Shaping a minibinder against an AraC family regulator

A proline, its side chain curled back onto its own backbone, sits in a loop next to an exposed strand of our target, an AraC family transcriptional regulator from Bizionia. The sequence used may be only one domain of that protein. Every structure here is a prediction, and every outcome is a computed judgment of its interface, not a measurement.

The target reads: MNMLHNIAQGLEHSEQIVLKNLFNSESSNLTAVSLKREVILPKRIASTKTKILVVKGEIDFNMEGQSFRLAMFDTYNVPLEQAYCIQAYNDAVFLVLAEH

The starting minibinder, 86 residues long, reads: MKIIASRFTIPDPYGKISLSDAFQAFLDEIEEILKELGARLNYTIRIPREDGFIIVIVEIESDPELAREILSEVAKRLGVEEEPLN

This is the structural model for those sequences.
């Protein structure tokens, strides 16, 4: 069973936010997040090297003084120690890869 | 290894509690507890749509005794009602 498929199904069943660890090792962590349209993943700070990959829908990536849209299959390297938040523009799923 | 889950209920009769803020509180607390334990565990946080309440479901894949300790500690730290699901 595909874990991304299961998370996307949550959006169809009215889940507002789902966060699921897909992989967690000594060197890295991979997390999938789904957000219903307009739902906000609240402010976080990237304390280690972090990359975001959008796999469904579109998200707005917001930092102080900077905001931009990430679409399906876009990637973005999150600046270290920068506070950010993410708002789903439409029903969205993205991956967060963090190094340790 | 099993998947151990609990439902946490936050009453919100006045509709004042932000779903995003509740999610943040749970995420922060779970990550803090795992850091204190030196543990690397797979977990899931789900927030379904619900009127009058904020419902947070947390699932932890670990030894059941450890998962129950983490879930109980989350409830204690956040001052919320916990209902074990299994």
């Amino acid at each position: 069973m595909n874990m991304l498929h299961n998370i996307a199904q949550g959006l169809e069943h009215s889940e507002q936010i789902v966060l699921k660890n897909l992989f967690n090792s000594e060197s890295s962590n991979l997390t999938a997040v789904s957000l219903k349209r307009e739902v906000i993943l609240p402010k976080r700070i990237a304390s280690t090297k972090t990359k975001i990959l959008v796999v469904k829908g579109e998200i707005d990536f917001n930092m102080e003084g900077q905001s931009f849209r990430l679409a399906m299959f876009d990637t973005y390297n999150v600046p270290l120690e920068q506070a950010y938040c993410i708002q789903a523009y439409n029903d969205a799923v993205f991956l967060v890869l963090a190094e340790h | 290894m099993k998947i151990i889950a609990s439902r946490f209920t936050i009453p919100d009769p006045y509709g004042k509690i932000s779903l995003s803020d509740a999610f943040q509180a749970f995420l922060d607390e779970i990550e803090e507890i795992l850091k204190e334990l030196g543990a690397r565990l797979n977990y899931t946080i789900r927030i379904p749509r619900e009127d009058g309440f904020i419902i947070v479901i947390v699932e932890i894949e670990s030894d059941p005794e450890l998962a129950r300790e983490i879930l109980s500690e989350v409830a204690k730290r956040l001052g919320v009602e916990e209902e074990p699901l299994n």

The proline is target Pro42. The binder lays its first helix over it and over target Ile17, Leu19 and Leu41. The binder's second strand pairs backbone to backbone with the target between Ser14 and Asn21, and the loop before that strand reaches target Asn24 to Glu26. Each trial mutates the best design so far, the incumbent, and is compared with it.

What happens if the binder takes Leu19Ile in the helix, Arg40Tyr in the loop, and Ile45Thr and Arg46Gln in the second strand? Predicted binding is greatly reduced. In the incumbent, Leu19 rests on target Gln16 and Ile17, Arg40 lies along target Asn24 to Glu26, Ile45 pairs with target Leu19, and Arg46 forms a salt bridge with target Glu15. The variant has no reliable pose, so we cannot say which contacts fail or which mutation is responsible.

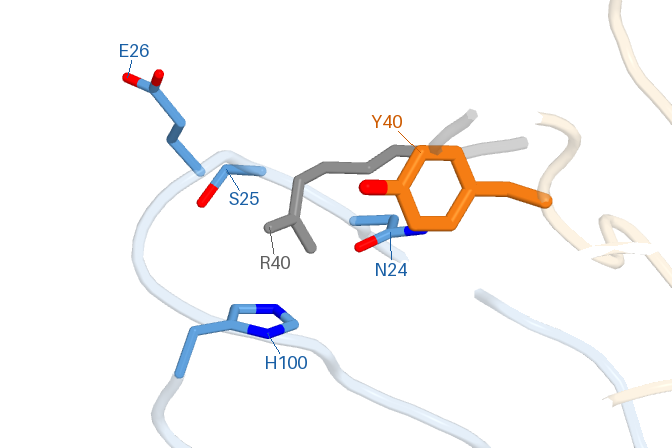
Arg40Tyr overlaid on the earlier pose near target Asn24, Ser25, Glu26 and His100, with the old side chain gray, the new one orange and target residues blue. Each close-up shows one of several predicted models, with close polar atoms joined by dashes; a bond that most other predictions lack is treated as absent in the text.

How does Ile47Arg, in the second strand, fare alone? It sharply reduces predicted binding. The backbone of binder Ile47 hydrogen-bonds with target Gln16 and Ile17, whereas the arginine variant cannot be placed with confidence. Arginine has the same backbone groups, so the side chain is the likely trouble: a long, charged one may not fit where a compact, strand-favoring one does.

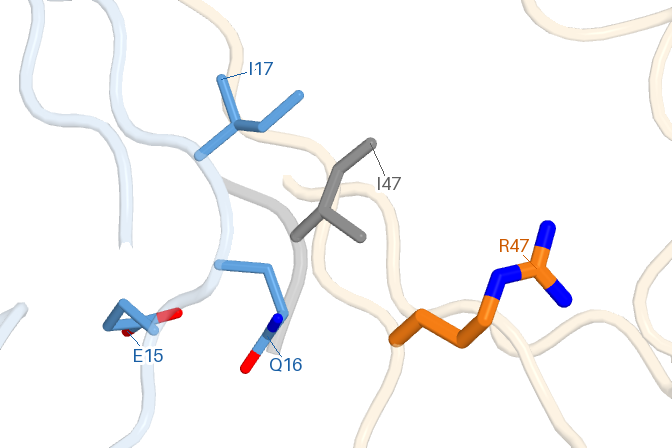
Ile47Arg overlaid on the earlier pose beside target Glu15, Gln16 and Ile17.

What about Leu27Glu in the helix with Leu41Val in the loop? Predicted binding is essentially unchanged. Binder position 27 trades nonpolar contact with target Leu19 for a salt bridge with target Arg44. Position 41, which only grazed target Asn21 and Asn24, gains a backbone hydrogen bond to Asn24. The new contacts bring no net advantage, and the starting design stays.

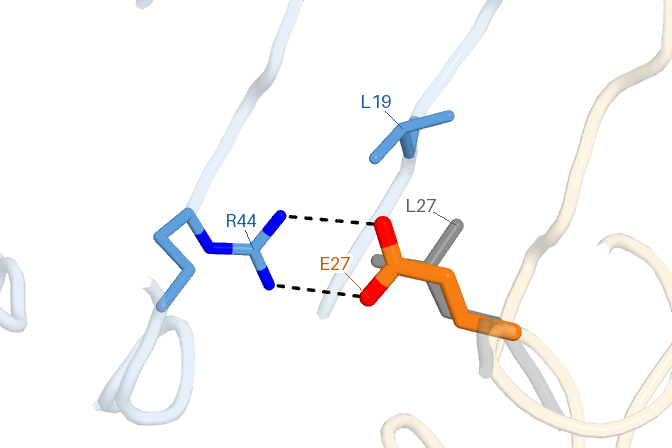
Leu27Glu with target Leu19 and Arg44.

What follows from Asn42Phe in the loop and Arg46Asn in the strand? Predicted binding is reduced by a wide margin. Binder Asn42 had leaned on target Asn21, and Arg46 on target Glu15 and Val18, but now no dependable pose emerges. A bulky ring may crowd a polar spot, and asparagine generally favors strands poorly, though this trial cannot separate those possibilities.

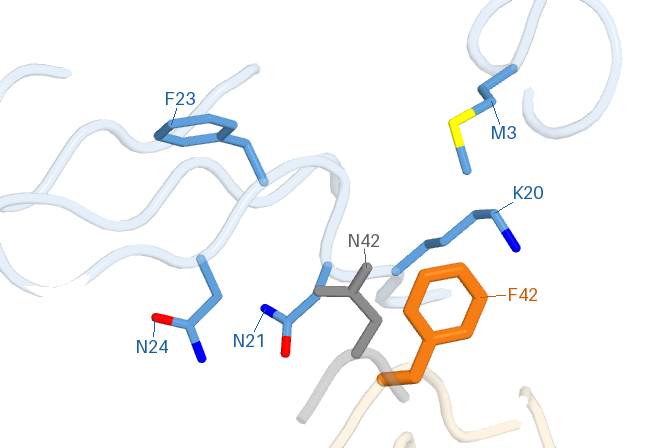
Asn42Phe overlaid on the earlier pose among target Lys20, Asn21, Phe23 and Asn24.

What does Phe23Ile do in the helix? The result is a large reduction in predicted binding. Binder Phe23 spans target Ile17, Leu19, Leu41 and Pro42, while isoleucine reaches only Ile17 and Pro42. It is still hydrophobic, but it branches right next to the backbone, which may suit both the helix and this patch poorly.

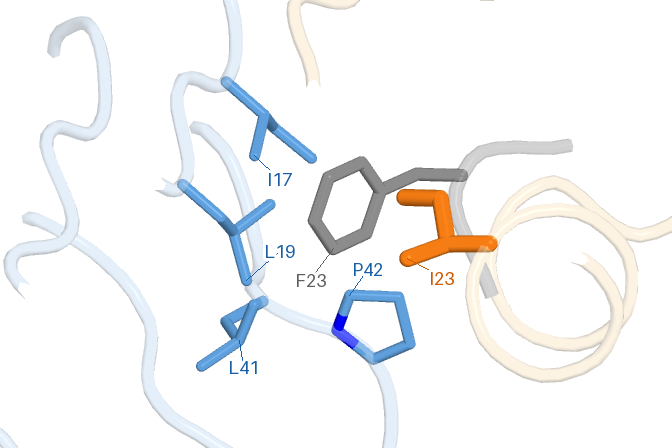
Phe23Ile against target Ile17, Leu19, Leu41 and Pro42.

And if Leu19Ile in the helix comes with Leu41Glu in the loop? Predicted binding is improved, and this becomes the incumbent. Binder Ile19 keeps target Gln16 and exchanges Ile17 for Val39. Binder Glu41 merely brushes target Asn21, and Arg49 loses its backbone bond with target Ser14. These shifts do not clearly explain the gain, and neither mutation can claim it alone.

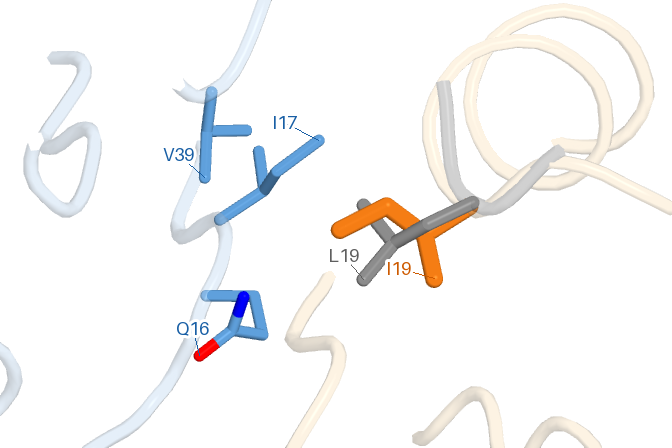
Leu19Ile with target Gln16, Ile17 and Val39.

How does the design respond to Ala5Ser, in its first strand? Predicted binding is strongly reduced. Neither residue has steady contact with the target, yet the interface shifts. Binder Ile19 leaves target Gln16 and Val39, and binder Ser20 loses its hydrogen bond to the backbone of target Ile40. New contacts, including a salt bridge from binder Asp21 to target Lys43, do not compensate. The added hydroxyl may disturb how the binder's own fold seats the helix.

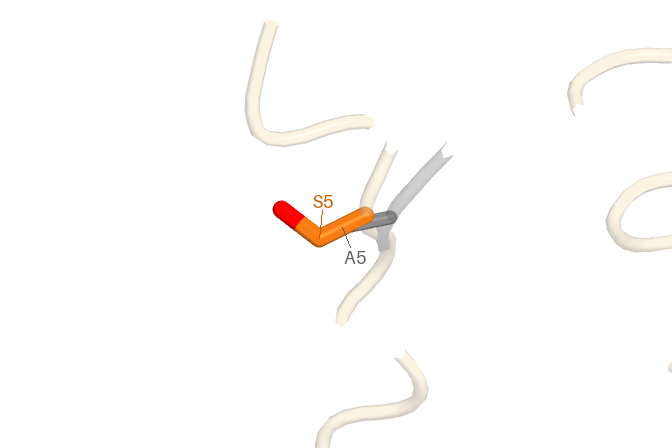
Ala5Ser, with no target residue close enough to draw.

What comes of Phe23Asp in the helix? Here predicted binding is greatly reduced. Of the four target residues under the ring, aspartate only skims Pro42, and binder Ile19 and Tyr43 lose contact with target Val39 and Leu19, respectively. A short, charged side chain probably cannot cover this nonpolar surface, and burying it would mean stripping away its water.

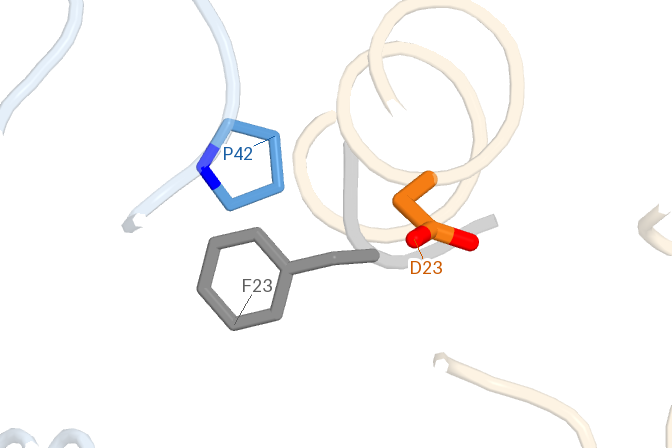
Phe23Asp near target Pro42, with the old binder overlaid on the new pose.

And Phe23Leu, at the same position? Predicted binding is about unchanged, so phenylalanine stays. Leucine touches only target Ile17 and Pro42, just as isoleucine did, but binder Ile19 and Ile47 now also meet target Ile17, and binder Arg49 regains its bond with target Ser14. An aromatic ring is evidently optional. Leucine's shape and greater liking for helices may set it apart, although isoleucine was tried on an earlier incumbent.

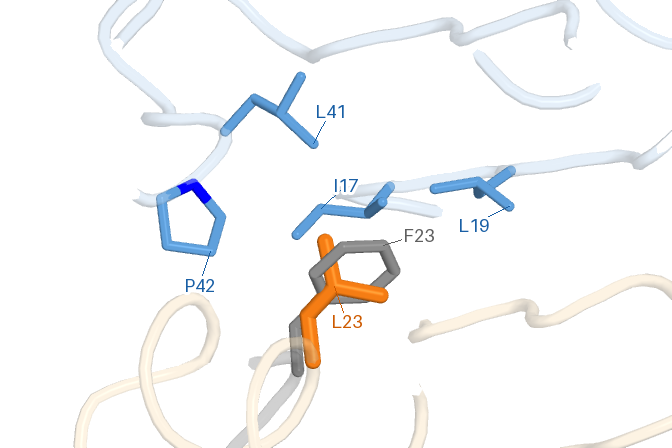
Phe23Leu against target Ile17, Leu19, Leu41 and Pro42.

Where do Ser20Thr, Arg40Glu, Glu41Leu and Arg46Gln, spread over helix, loop and strand, take us? To much reduced predicted binding. Binder Thr20 touches target Ile40 and Pro42 but lacks serine's hydrogen bond. Binder Glu40 largely withdraws from target Asn24 to Glu26, perhaps repelled by that glutamate, while Leu41 remains peripheral. Binder Gln46 keeps target Val18 but loses the bridge to Glu15. The cost cannot be assigned to any one mutation.

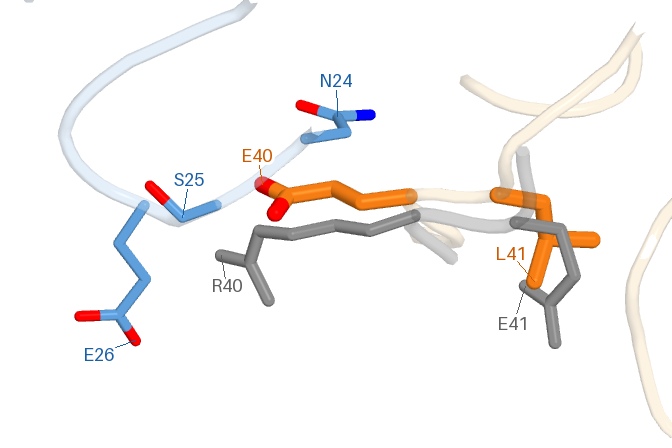
Arg40Glu and Glu41Leu near target Asn24, Ser25 and Glu26.

What of Ile3Thr and Thr9Ser in the first strand, with Arg46Thr and Pro48Tyr in the second? Together they improve predicted binding, and all four are carried forward. Binder positions 3 and 9 stay clear of the target. Binder Thr46 keeps target Val18 and gives up the bridge to Glu15, which binder Arg49 takes over, so arginine is not required at 46. Where proline made only glancing contact, binder Tyr48 lies against target His13 and Gln16.

Nearby, binder Ile19 moves to target Glu15, and binder Ile47 gains packing against target Ile17 while losing its backbone bond with Gln16. Threonine and tyrosine both suit strands, and the ring offers a broader surface than proline. That may help, but the credit belongs to the group.

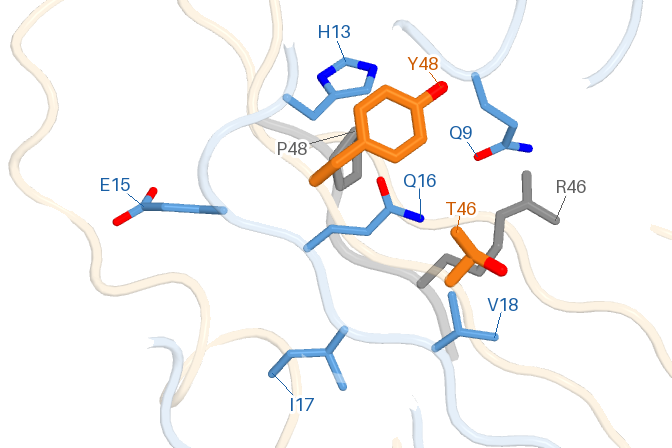
Arg46Thr and Pro48Tyr along target His13, Glu15, Gln16, Ile17 and Val18.

What does Leu27Glu do by itself on this incumbent? Predicted binding is improved, and the mutation is kept. As before, contact with target Leu19 gives way to a salt bridge with target Arg44, which binder Glu31 now releases. Binder Gln24 gains a hydrogen bond to the backbone of target Lys43, and binder Tyr43 gains one to target Asn21 while leaving Leu19. Position 27 may be the better place from which to meet the arginine. The earlier neutral result involved a second mutation and a different background, so context seems to matter.

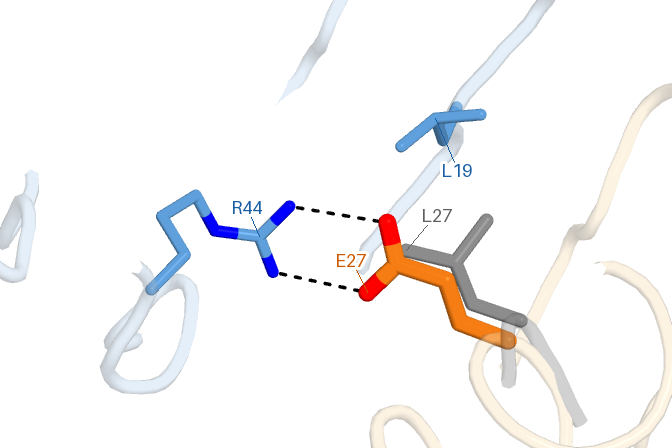
Leu27Glu between target Leu19 and Arg44.

How about Gln24Val, also in the helix? This reduces predicted binding. Valine still touches target Pro42 but has no amide to bond with the backbone of target Lys43. Binder Phe23 also slips off Pro42, and binder Tyr43 loses its new bond to target Asn21. Glutamine's reach and polar tip appear to help hold the helix against the target's loop.

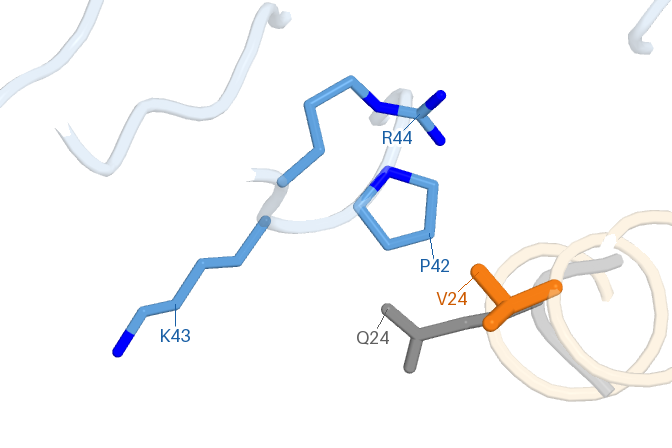
Gln24Val beside target Pro42, Lys43 and Arg44.

What happens with Glu27Met in the helix and Asn42Ser in the loop? Predicted binding is reduced. Binder Met27 returns to target Leu19 and forfeits the bridge to Arg44, while the shorter Ser42 hardly reaches target Asn21. The hydrogen bonds that arrived with Glu27 disappear too. This fits a preference for an acid at 27, though the serine may share the cost.

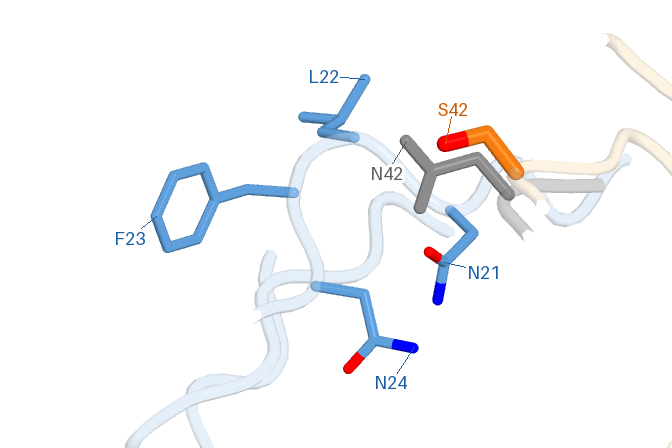
Asn42Ser near target Asn21, Leu22, Phe23 and Asn24.

And Arg40Asn in the loop with Thr44Asp in the strand? They leave predicted binding about unchanged and are not kept. Binder Asp44 turns a hydrogen bond with target Lys20 into a salt bridge and also bonds to the backbone of target Asn21. Meanwhile, binder Asn40 gives up most of arginine's contact with target Asn24 to Glu26, and binder Tyr43 loses its bonds with Asn21. Gains and losses may simply cancel.

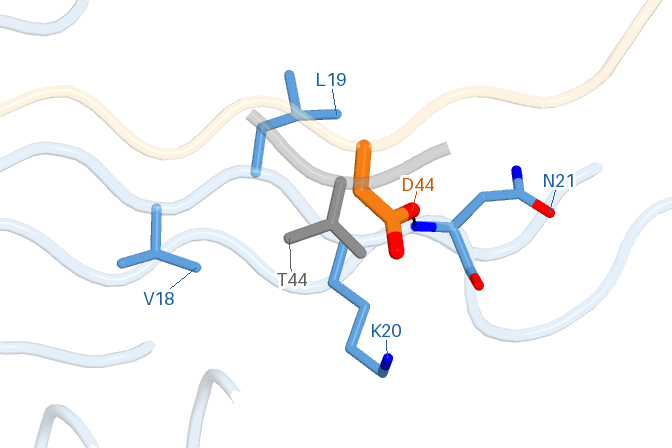
Thr44Asp with target Val18, Leu19, Lys20 and Asn21.

What does Ile19His bring to the helix? It brings reduced predicted binding. Binder Ile19 rested against target Glu15, but histidine finds no steady partner. Binder Ser20 loses target Ile40 and Pro42, and binder Phe23 loses target Leu19, while binder Asp21 picks up target Lys43. A polar ring seems to seat the helix less well than an aliphatic side chain.

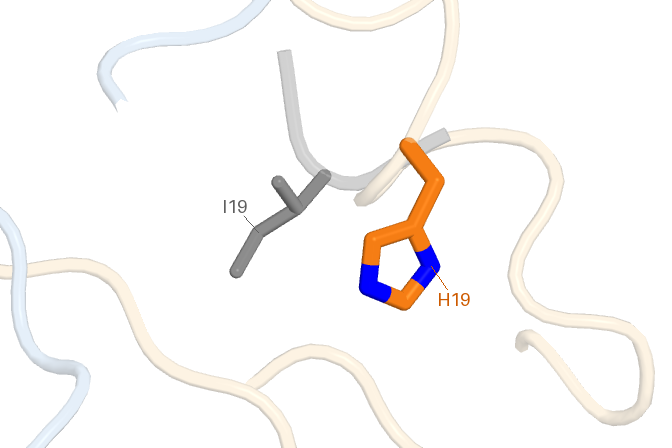
Ile19His, with the old binder overlaid on the new pose and no target residue close enough to draw.

How does Tyr43His fare in the second strand? Predicted binding is effectively unchanged, and tyrosine stays. Histidine loses the packing and the extra hydrogen bond with target Asn21 but preserves the backbone pairing with it, which may be what matters most here.

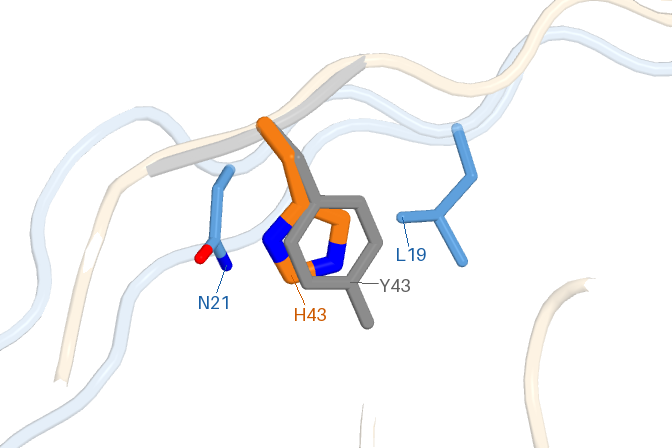
Tyr43His beside target Leu19 and Asn21.

And Tyr43Phe, which removes just a hydroxyl? This too leaves predicted binding about unchanged. Phenylalanine settles against target Leu19 and keeps the backbone pairing with target Asn21. The position accepts all three rings, and the incumbent stands.

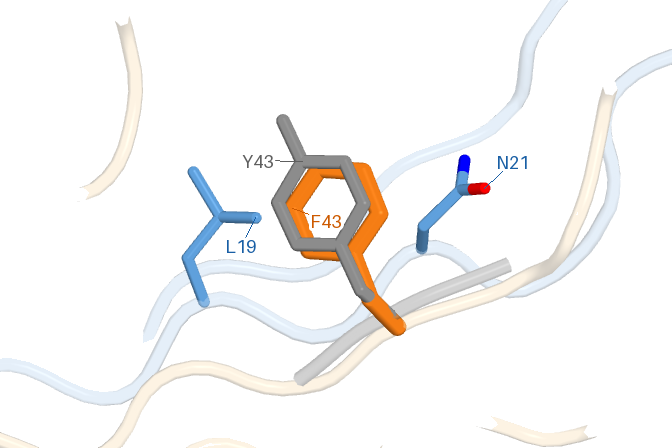
Tyr43Phe beside target Leu19 and Asn21.

The best design overall carries Ile3Thr, Thr9Ser, Leu19Ile, Leu27Glu, Leu41Glu, Arg46Thr and Pro48Tyr. Its predicted binding is greatly improved over the start, and its interface is modelled with confidence.

Its sequence reads: MKTIASRFSIPDPYGKISISDAFQAFEDEIEEILKELGARENYTITIYREDGFIIVIVEIESDPELAREILSEVAKRLGVEEEPLN

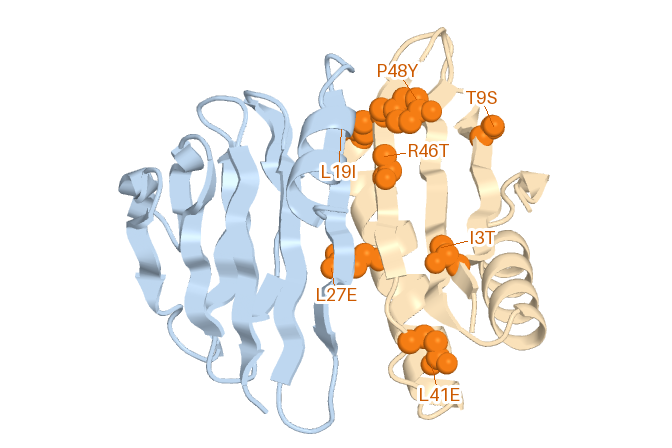
The whole final complex, with the target pale blue, the binder pale orange and the side chains that differ from the start as orange spheres.

So what does this target want? The predictions favor a binder strand whose positions 43, 45 and 47 pair with the backbones of target Asn21, Leu19 and Ile17, with a ring at 43 and isoleucine rather than arginine at 47. Threonine at 46 and tyrosine at 48 succeed as part of a group. In the best model, binder Arg49 meets target Glu15, binder Thr44 and Glu61 meet target Lys20, and binder Arg40 and Asn42 lie along the target's Asn21 to Glu26 stretch.

On the binder's helix, the predictions favor phenylalanine or leucine at 23 over the nonpolar patch around target Ile17 and Pro42, and an aliphatic residue at 19. Around that patch they favor polar partners: Ser20 and Gln24 for the backbone of target Ile40 and Lys43, and Glu27 for target Arg44. They argue against aspartate or isoleucine at 23, histidine at 19, valine at 24, and serine at 5, a position that matters without steadily touching the target.